# Designing a minibinder against an Asp23/Gls24 family protein

The target is an Asp23/Gls24 family envelope stress response protein from Bacillota, possibly one domain of it: MASIRYNPNGQKGRISYNTDIVSGIIALSLQETEGIELVPSRSKGIKVNFEKEGIFADISVIAHYGYSVPELAFAIQQTVKQMVESMTKYRIAKVDVHIQSVIFPEQTPPVVPAAPESAEQAENRKA

The starting design is a 63-residue minibinder: SYIPVEMVFSLDPEEGKRTMKYIKDGVELIFSAEEIEKFKGMTAEELIEELEKRLAEKKRKQN

Backbone model:
């Protein structure tokens, strides 16, 4: 069990902070990407590993059915790389984007108020 | 509602080359950047339909 305590150099605590920072930047990148939704989990579908070559990011998202999945995935990969490398000293070595599901918009009927109001308006108005 | 899928897009850090995998029932299709480029004109719905067709064909060949 890893404990957070005063290490002489604090290196393990620093690694934990850096993971949180990078994951937060990636989450921000995803929020800027149109046509996806974040996975509803605590990690938001983001897994970050620090490797000798750089950061390996595994990102799971939900794609909207009317979008081009390859374009979404490429946009995510480019944005994540740009934001992490511009905001931190780290380099991105690999970005894997997992499309976990494709969401179809439900054919939501027009909002049905419990609306006698709508009936009254139709009665009084013709346009 | 949504359709569960397993698509993985990997960015090759050298020269920015991309690959894509579609995985179902232990069978996978792997596509190069050139093939991915052809898929960019498709919506997600159209792409899933095409991938399912190719997956079914590959499953027949594996049997």
């Amino acid at each position: 069990m890893a404990s957070i305590r005063y290490n002489p150099n604090g290196q393990k605590g620093r690694i934990s902070y850096n993971t949180d920072i990078v994951s937060g930047i990636i989450a921000l990148s995803l929020q800027e990407t149109e046509g996806i939704e974040l996975v509803p989990s605590r990690s938001k579908g983001i897994k970050v590993n620090f490797e000798k070559e750089g950061i390996f990011a595994d990102i799971s998202v939900i794609a909207h059915y009317g979008y081009s999945v390859p374009e979404l995935a490429f946009a995510i990969q480019q944005t994540v790389k740009q934001m992490v490398e511009s905001m931190t000293k780290y380099r991105i070595a690999k970005v894997d984007v997992h499309i976990q599901s494709v969401i179809f918009p439900e054919q939501t009927p027009p909002v049905v108020p419990a609306a006698p109001e709508s009936a009254e308006q139709a009665e009084n108005r013709k346009a | 509602s949504y359709i569960p899928v397993e698509m993985v897009f990997s960015l090759d850090p050298e020269e920015g080359k991309r690959t894509m995998k579609y995985i179902k029932d232990g069978v996978e299709l792997i596509f190069s950047a050139e093939e991915i480029e052809k898929f960019k004109g498709m919506t997600a719905e159209e792409l899933i339909e095409e991938l399912e067709k190719r997956l079914a064909e590959k499953k027949r060949k594996q049997n």

The binder's first two strands run along target residues V95 to F104, pairing backbone to backbone. Its helices meet the target's Y65 to S68 loop and the start of the following helix, which carries V69, P70, A73, F74 and Q77. All structures and effects on binding described here come from computational prediction, not measurement.

Mutations are always in the binder. Each round is compared with the parent sequence, the best design up to that point.

## The paired strands and the second helix

In round 1, following F9L, the binder is predicted to hold the target about as tightly as the parent sequence. In the second strand, F9 rests against target V69, P70, A73 and I99. The smaller leucine keeps V69 and A73, along with the backbone hydrogen bonds to Q77 and V97. The aromatic ring therefore seems dispensable, but the mutation is not carried forward.

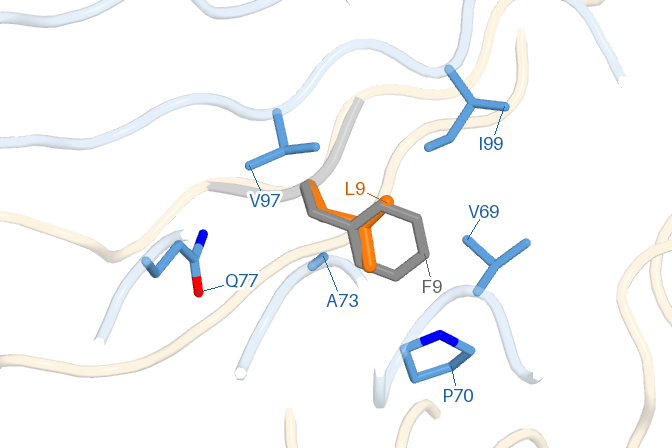
F9L beside target V69, P70, A73 and I99, with the old side chain gray, the new one orange and target residues blue. Dashes in these pictures mark polar contacts in a single prediction; the description keeps to bonds found in a majority of the models.

In round 2, once A44E is made, the modelled interaction is undermined. A44, at the start of the second helix, lies against target Y65 and V102 and makes backbone hydrogen bonds with Y65 and Y67. Glutamate touches more of the loop and bonds to the backbone of G66, but the original bonds disappear, as does the one from binder E45 to Y65. A long, charged side chain probably crowds this close approach.

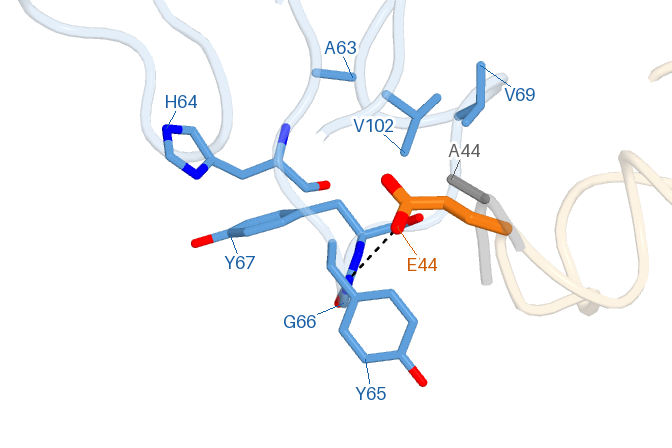
A44E with target Y65, G66, Y67, V69 and V102.

In round 3, relative to the parent sequence, V5N greatly weakens the predicted association. V5 links the first two strands, contacting target I99, S101 and V102 and pairing with the backbone of Q100. Asparagine only grazes Q100, and the first strand loses its pairing with V102 and F104. The nonpolar valine appears to anchor the whole N-terminal stretch.

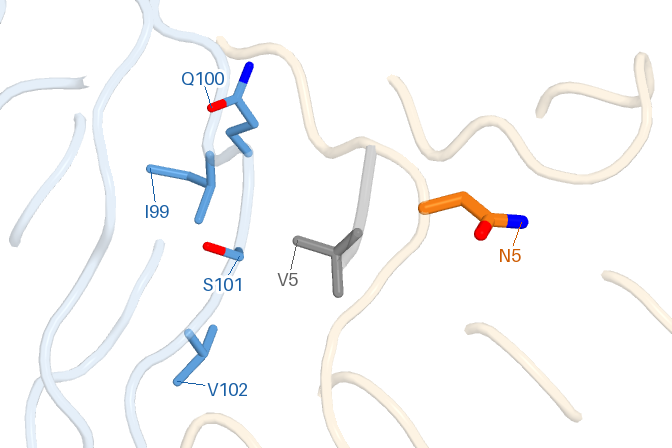
V5N with target I99, Q100, S101 and V102.

In round 4, following M7H, the binder is expected to bind far less tightly. M7, in the second strand, lies against target I99 and pairs with its backbone. With histidine the binder cannot be placed reliably, so its new contacts are unknown. A rigid, polar ring may be a poor substitute for a flexible, nonpolar chain here.

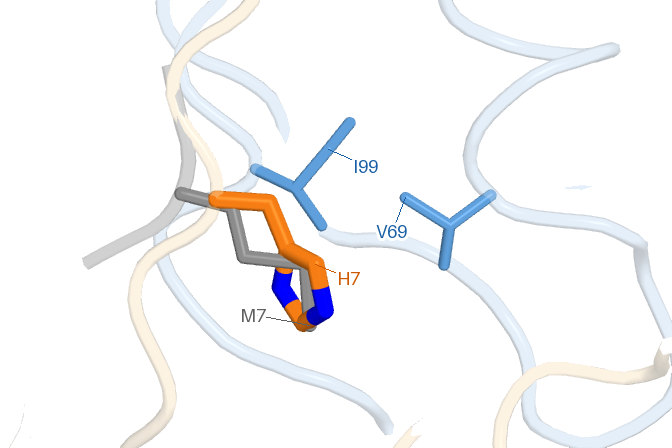
M7H with target V69 and I99.

## Along the strands and the helix cap

In round 5, once S10H and E45Q are made together, the predicted interaction is strengthened. In the second strand, S10 hydrogen-bonds to target D96. Histidine keeps such a bond and adds ring contact with K94 and D96. In the second helix, glutamine removes a negative charge and retains the backbone bond to target Y65 and the contact with F104, though it packs less against Y65. Binder M7 also reaches V69. Histidine's extra surface is a plausible contributor, but neither mutation can be credited alone. Both enter the parent sequence.

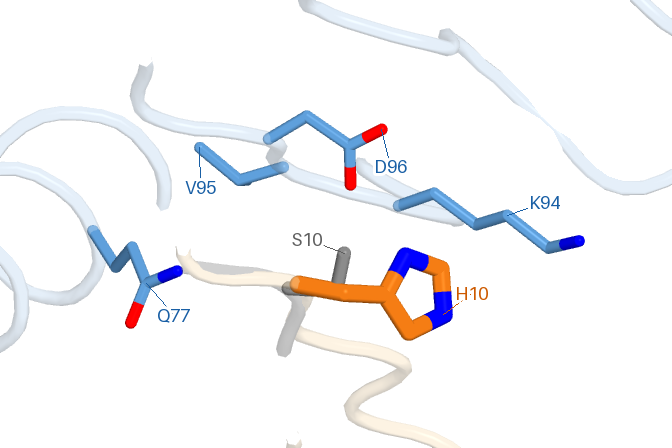
S10H with target Q77, K94, V95 and D96.

In round 6, relative to the parent sequence, S1G weakens the computed association. The first residue pairs with the backbone of target F104 as either serine or glycine. However, binder Y2 loses a hydrogen bond to target E37, and binder V5 loses contact with V102. Glycine's flexibility may loosen the end of the strand.

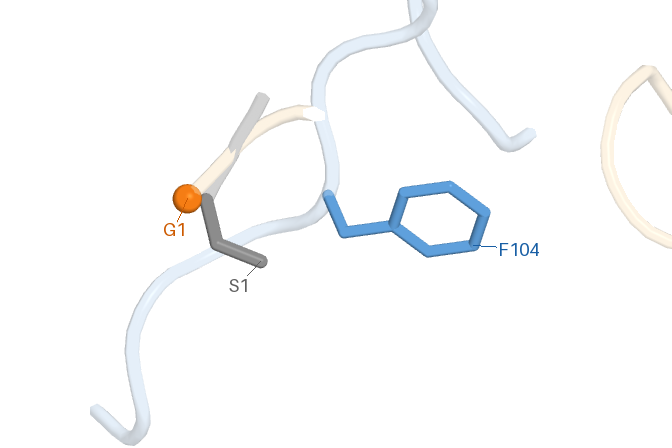
S1G with target F104.

In round 7, following S1G and T43D together, the binder is predicted to bind less tightly. T43, just before the second helix, rests on target G66, whereas aspartate only brushes the loop. Glycine keeps the F104 pairing, but the losses of round 6 recur and binder M7 leaves V69. Since S1G is unfavorable by itself, the effect of T43D remains unclear.

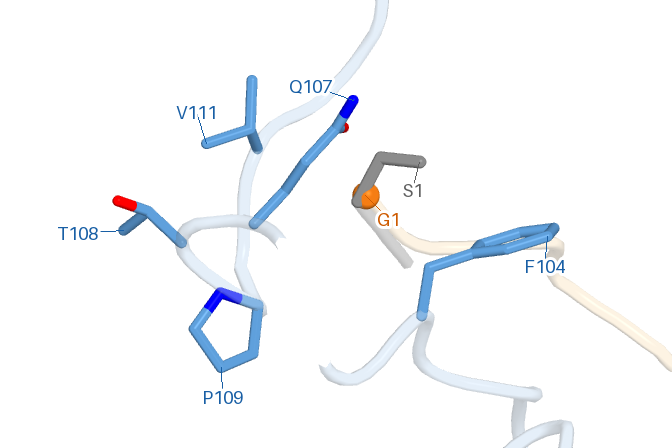
S1G with target F104 and the Q107 to V111 stretch.

In round 8, once R18L is made, the modelled interaction is undermined. From the third strand, R18 lies against target F74. Leucine loses that contact and comes only marginally near Q77, while binder Y2 loses its bond to target E37. Although leucine is nonpolar, it probably lacks the reach that lets arginine meet the aromatic ring.

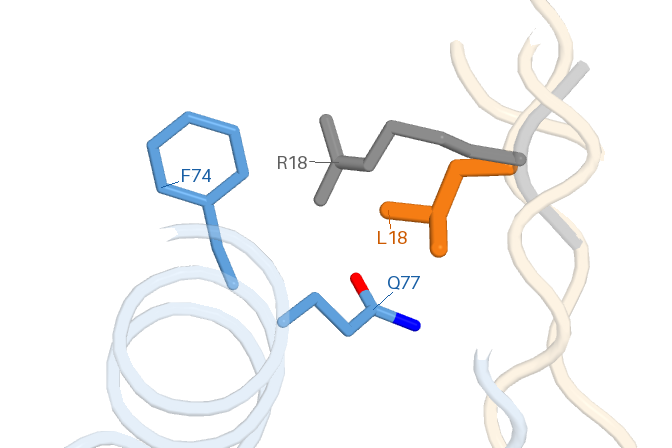
R18L with target F74 and Q77.

In round 9, relative to the parent sequence, F9L strengthens the predicted association. Leucine keeps target A73 and the V97 pairing but gives up V69, P70, I99 and the bond to Q77. Nearby, binder L11 gains contact with A73 and F74 and a backbone bond to Q77. The smaller residue may let the strand settle differently against the target helix. This mutation was neutral in round 1, before H10 and Q45 were present, so its value seems to depend on background. L9 is carried forward.

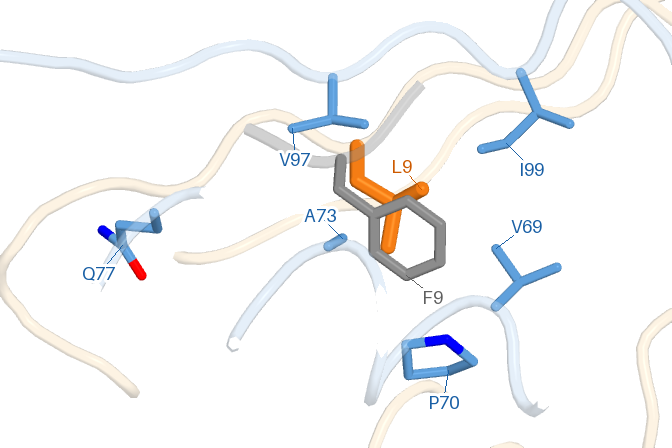
F9L with target V69, P70, A73, Q77, V97 and I99.

In round 10, following S1G on this updated parent sequence, the binder is again expected to bind less tightly. The pairing with target F104 survives and no other contact changes, so the contacts do not explain the result. Greater backbone freedom remains a possible cause.

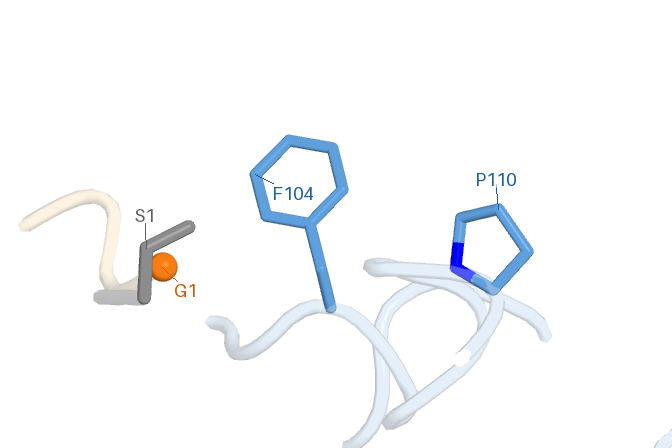
S1G with target F104 and P110.

## Around the target's strand and helix

In round 11, once H10V is made, the predicted interaction is severely undermined. Valine touches target K94 and D96 but cannot hydrogen-bond to the aspartate as serine and histidine do. Binder L11 also loses its contacts with A73 and F74 and its backbone bond to Q77. Valine generally suits strands, yet this position seems to need a polar partner for D96.

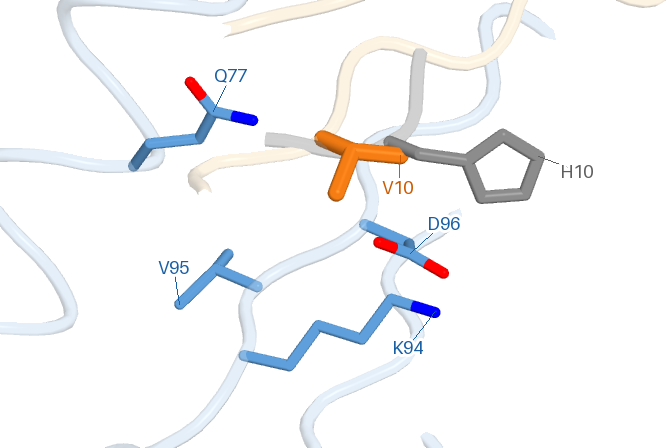
H10V with target Q77, K94, V95 and D96.

In round 12, relative to the parent sequence, I48Y sharply weakens the modelled association. I48, in the second helix, meets target V102, while tyrosine finds no consistent partner. Farther away, binder R18 loses a hydrogen bond to Q77 and binder I36 leaves F74. The bulky ring probably does not fit and shifts how the binder sits.

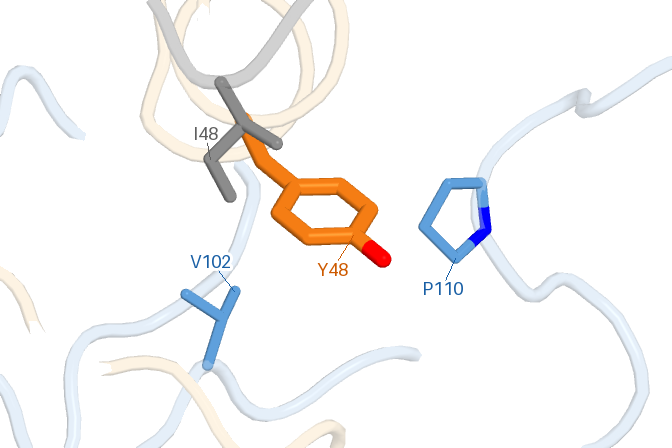
I48Y with target V102 and P110.

In round 13, following M7Y, the binder is predicted to bind far less tightly. Methionine contacts target V69 and I99, but tyrosine hardly reaches I99 and loses the backbone pairing with it. Binder V5 also leaves I99, and binder L11 leaves F74. Together with M7H, this suggests that the space between the target's helix and strand suits a flexible aliphatic chain better than a ring.

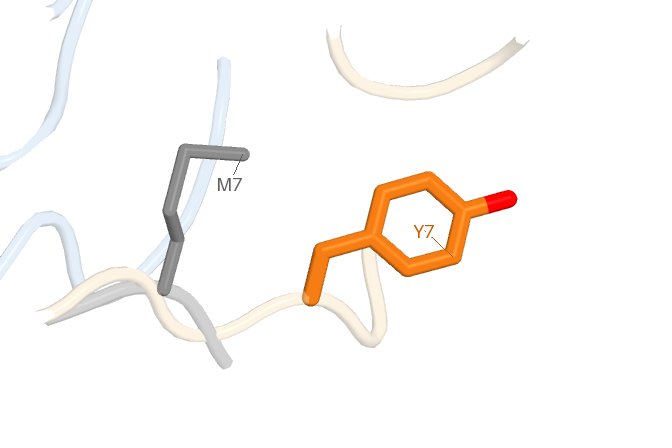
M7Y with the old binder laid onto the new pose and no target residue close enough to be drawn.

In round 14, once R18Y and A44S are made together, the computed interaction is badly undermined. Tyrosine keeps target F74 but lacks arginine's hydrogen bond to Q77, and binder L11 loses its own bond to Q77. Serine preserves alanine's contacts and adds hydrogen bonds to the backbone of target H64, Y65 and Y67. Binder E14 even gains a salt bridge with target R91. Extra polar contacts thus do not guarantee a better prediction, and the loss cannot be assigned to either mutation.

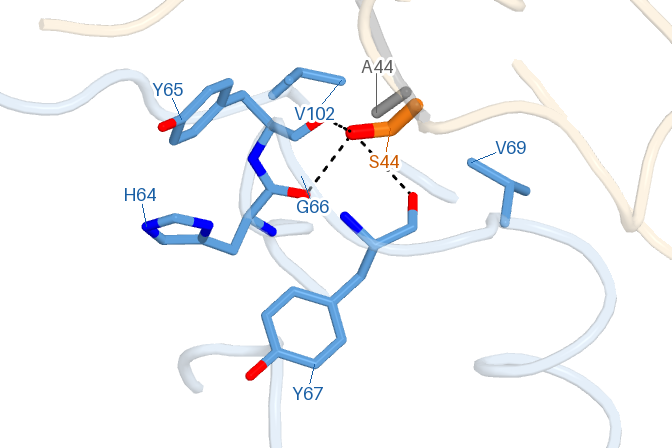
A44S with target H64, Y65, G66, Y67 and V102.

In round 15, relative to the parent sequence, Y2R with V8T leaves the predicted association essentially unaltered. In the first strand, arginine keeps target I103 but gives up tyrosine's contacts with target I62 and S101. In the second, threonine matches valine's shape, staying against target H98 and adding a hydrogen bond to it. Gains and losses may offset each other, and neither mutation is kept.

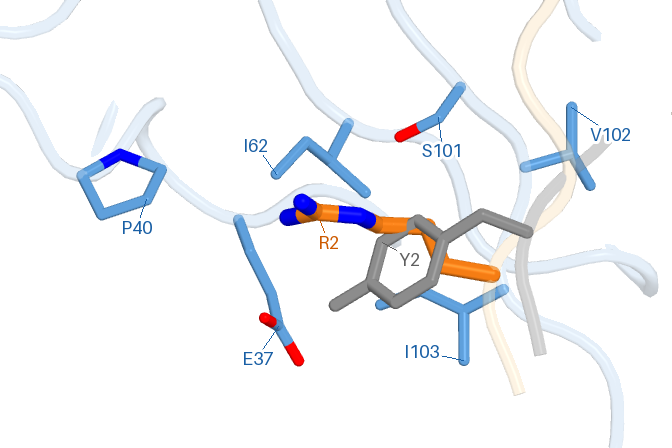
Y2R with target E37, I62, S101 and I103.

## The rim of the interface

In round 16, following P13F, the binder is expected to bind more tightly. P13, in the loop after the second strand, only skims target Q77 and A93. Phenylalanine settles among Q77, K81, I92, A93 and V95 and forms a backbone hydrogen bond with A93. It supplies both a broad nonpolar surface and the backbone NH that proline lacks, and either could help. The gain comes even though binder L11 and R18 lose their bonds to Q77, where L9 regains one. F13 joins the parent sequence.

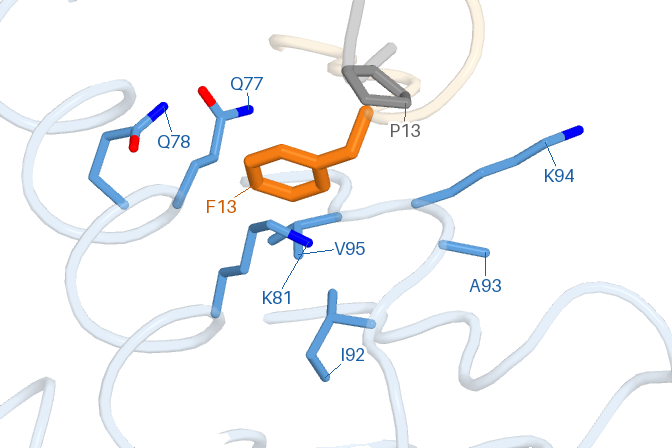
P13F with target Q77, K81, I92, A93 and V95.

In round 17, once A44F is made, the modelled interaction is undermined. Phenylalanine still touches target Y65 and V102 and bonds with the backbone of Y67, but the backbone bond to Y65 is gone. Binder Q45 also loses its Y65 bond and its F104 contact. As with glutamate, bulk appears to hold the helix away from the target loop.

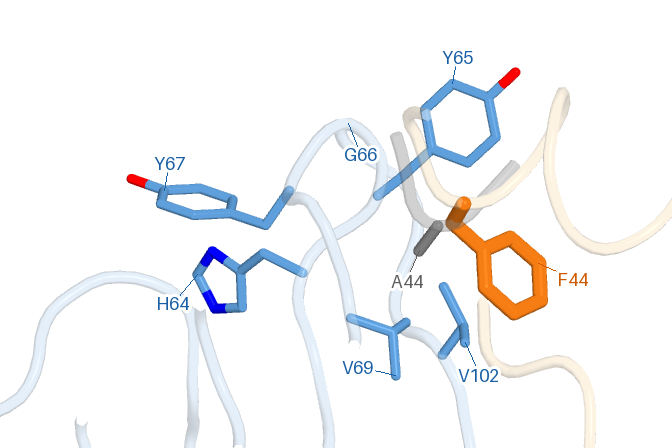
A44F with target Y65, G66, Y67 and V102.

In round 18, relative to the parent sequence, K40E makes no clear difference to the predicted association. In the first helix, both lysine and glutamate lie against target P70 and E71 and bond to S68 through the backbone. Reversing the charge beside E71 costs nothing evident, suggesting that the backbone and the side chain's nonpolar stem matter more. K40 stays.

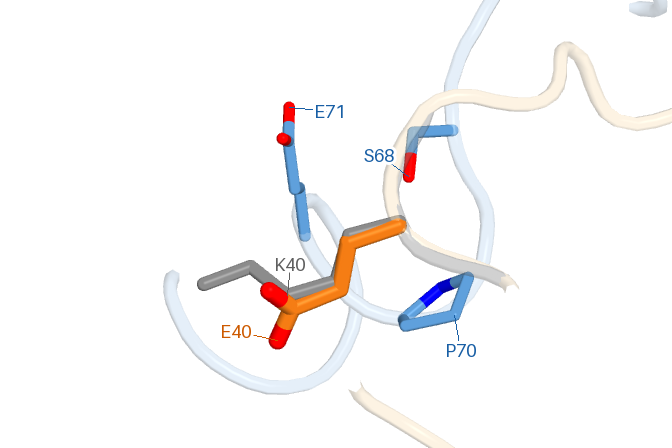
K40E with target S68, P70 and E71, the old binder laid onto the new pose.

In round 19, following Y2R alone, the binder is predicted to bind about as tightly as the parent sequence. Tyrosine's hydrogen bond to target E37 becomes a salt bridge, and contact with I103 remains while that with target I62 is lost. The trade appears even, and Y2 stays.

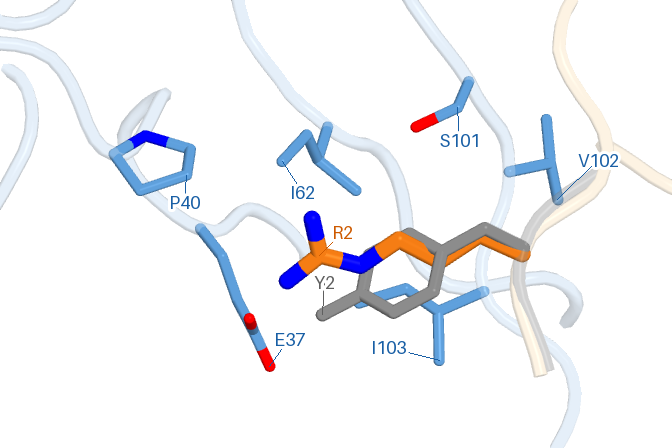
Y2R with target E37, I62, S101 and I103.

## What the target asks of a binder

The best design carries F9L, S10H, P13F and E45Q. Its modelled interface is confident, and it is predicted to bind far better than the starting design: SYIPVEMVLHLDFEEGKRTMKYIKDGVELIFSAEEIEKFKGMTAQELIEELEKRLAEKKRKQN

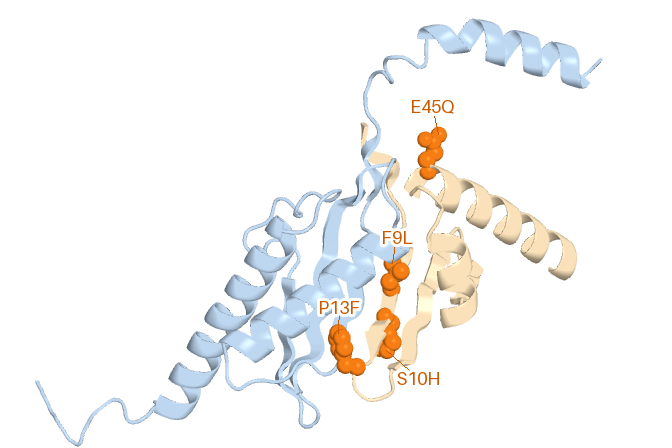
The final complex, with the target pale blue, the binder pale orange and the side chains that differ from the start as orange spheres.

The predictions favor extended backbone pairing with the target from A93 to F104, supported by well-fitted side chains. On the binder, these are a nonpolar valine at 5, a flexible methionine at 7, and leucines at 9 and 11 against the target helix. Position 10 prefers a hydrogen-bonding partner for target D96, and phenylalanine at 13 fills the patch around target K81, I92 and V95.

Elsewhere, the predictions favor a long arginine at binder position 18 against target F74, a small alanine at 44 against the Y65 loop, and an aliphatic isoleucine at 48 against V102. Binder positions 2 and 40 tolerate the charge changes tried, and threonine at 8 is tolerated alongside R2.

The changes to avoid, on these predictions, are glycine at position 1, asparagine at 5, rings at 7 or 48, valine at 10, leucine at 18 and large side chains at 44. Added bulk is favored at the loosely filled rim around position 13, and disfavored where the binder already fits closely.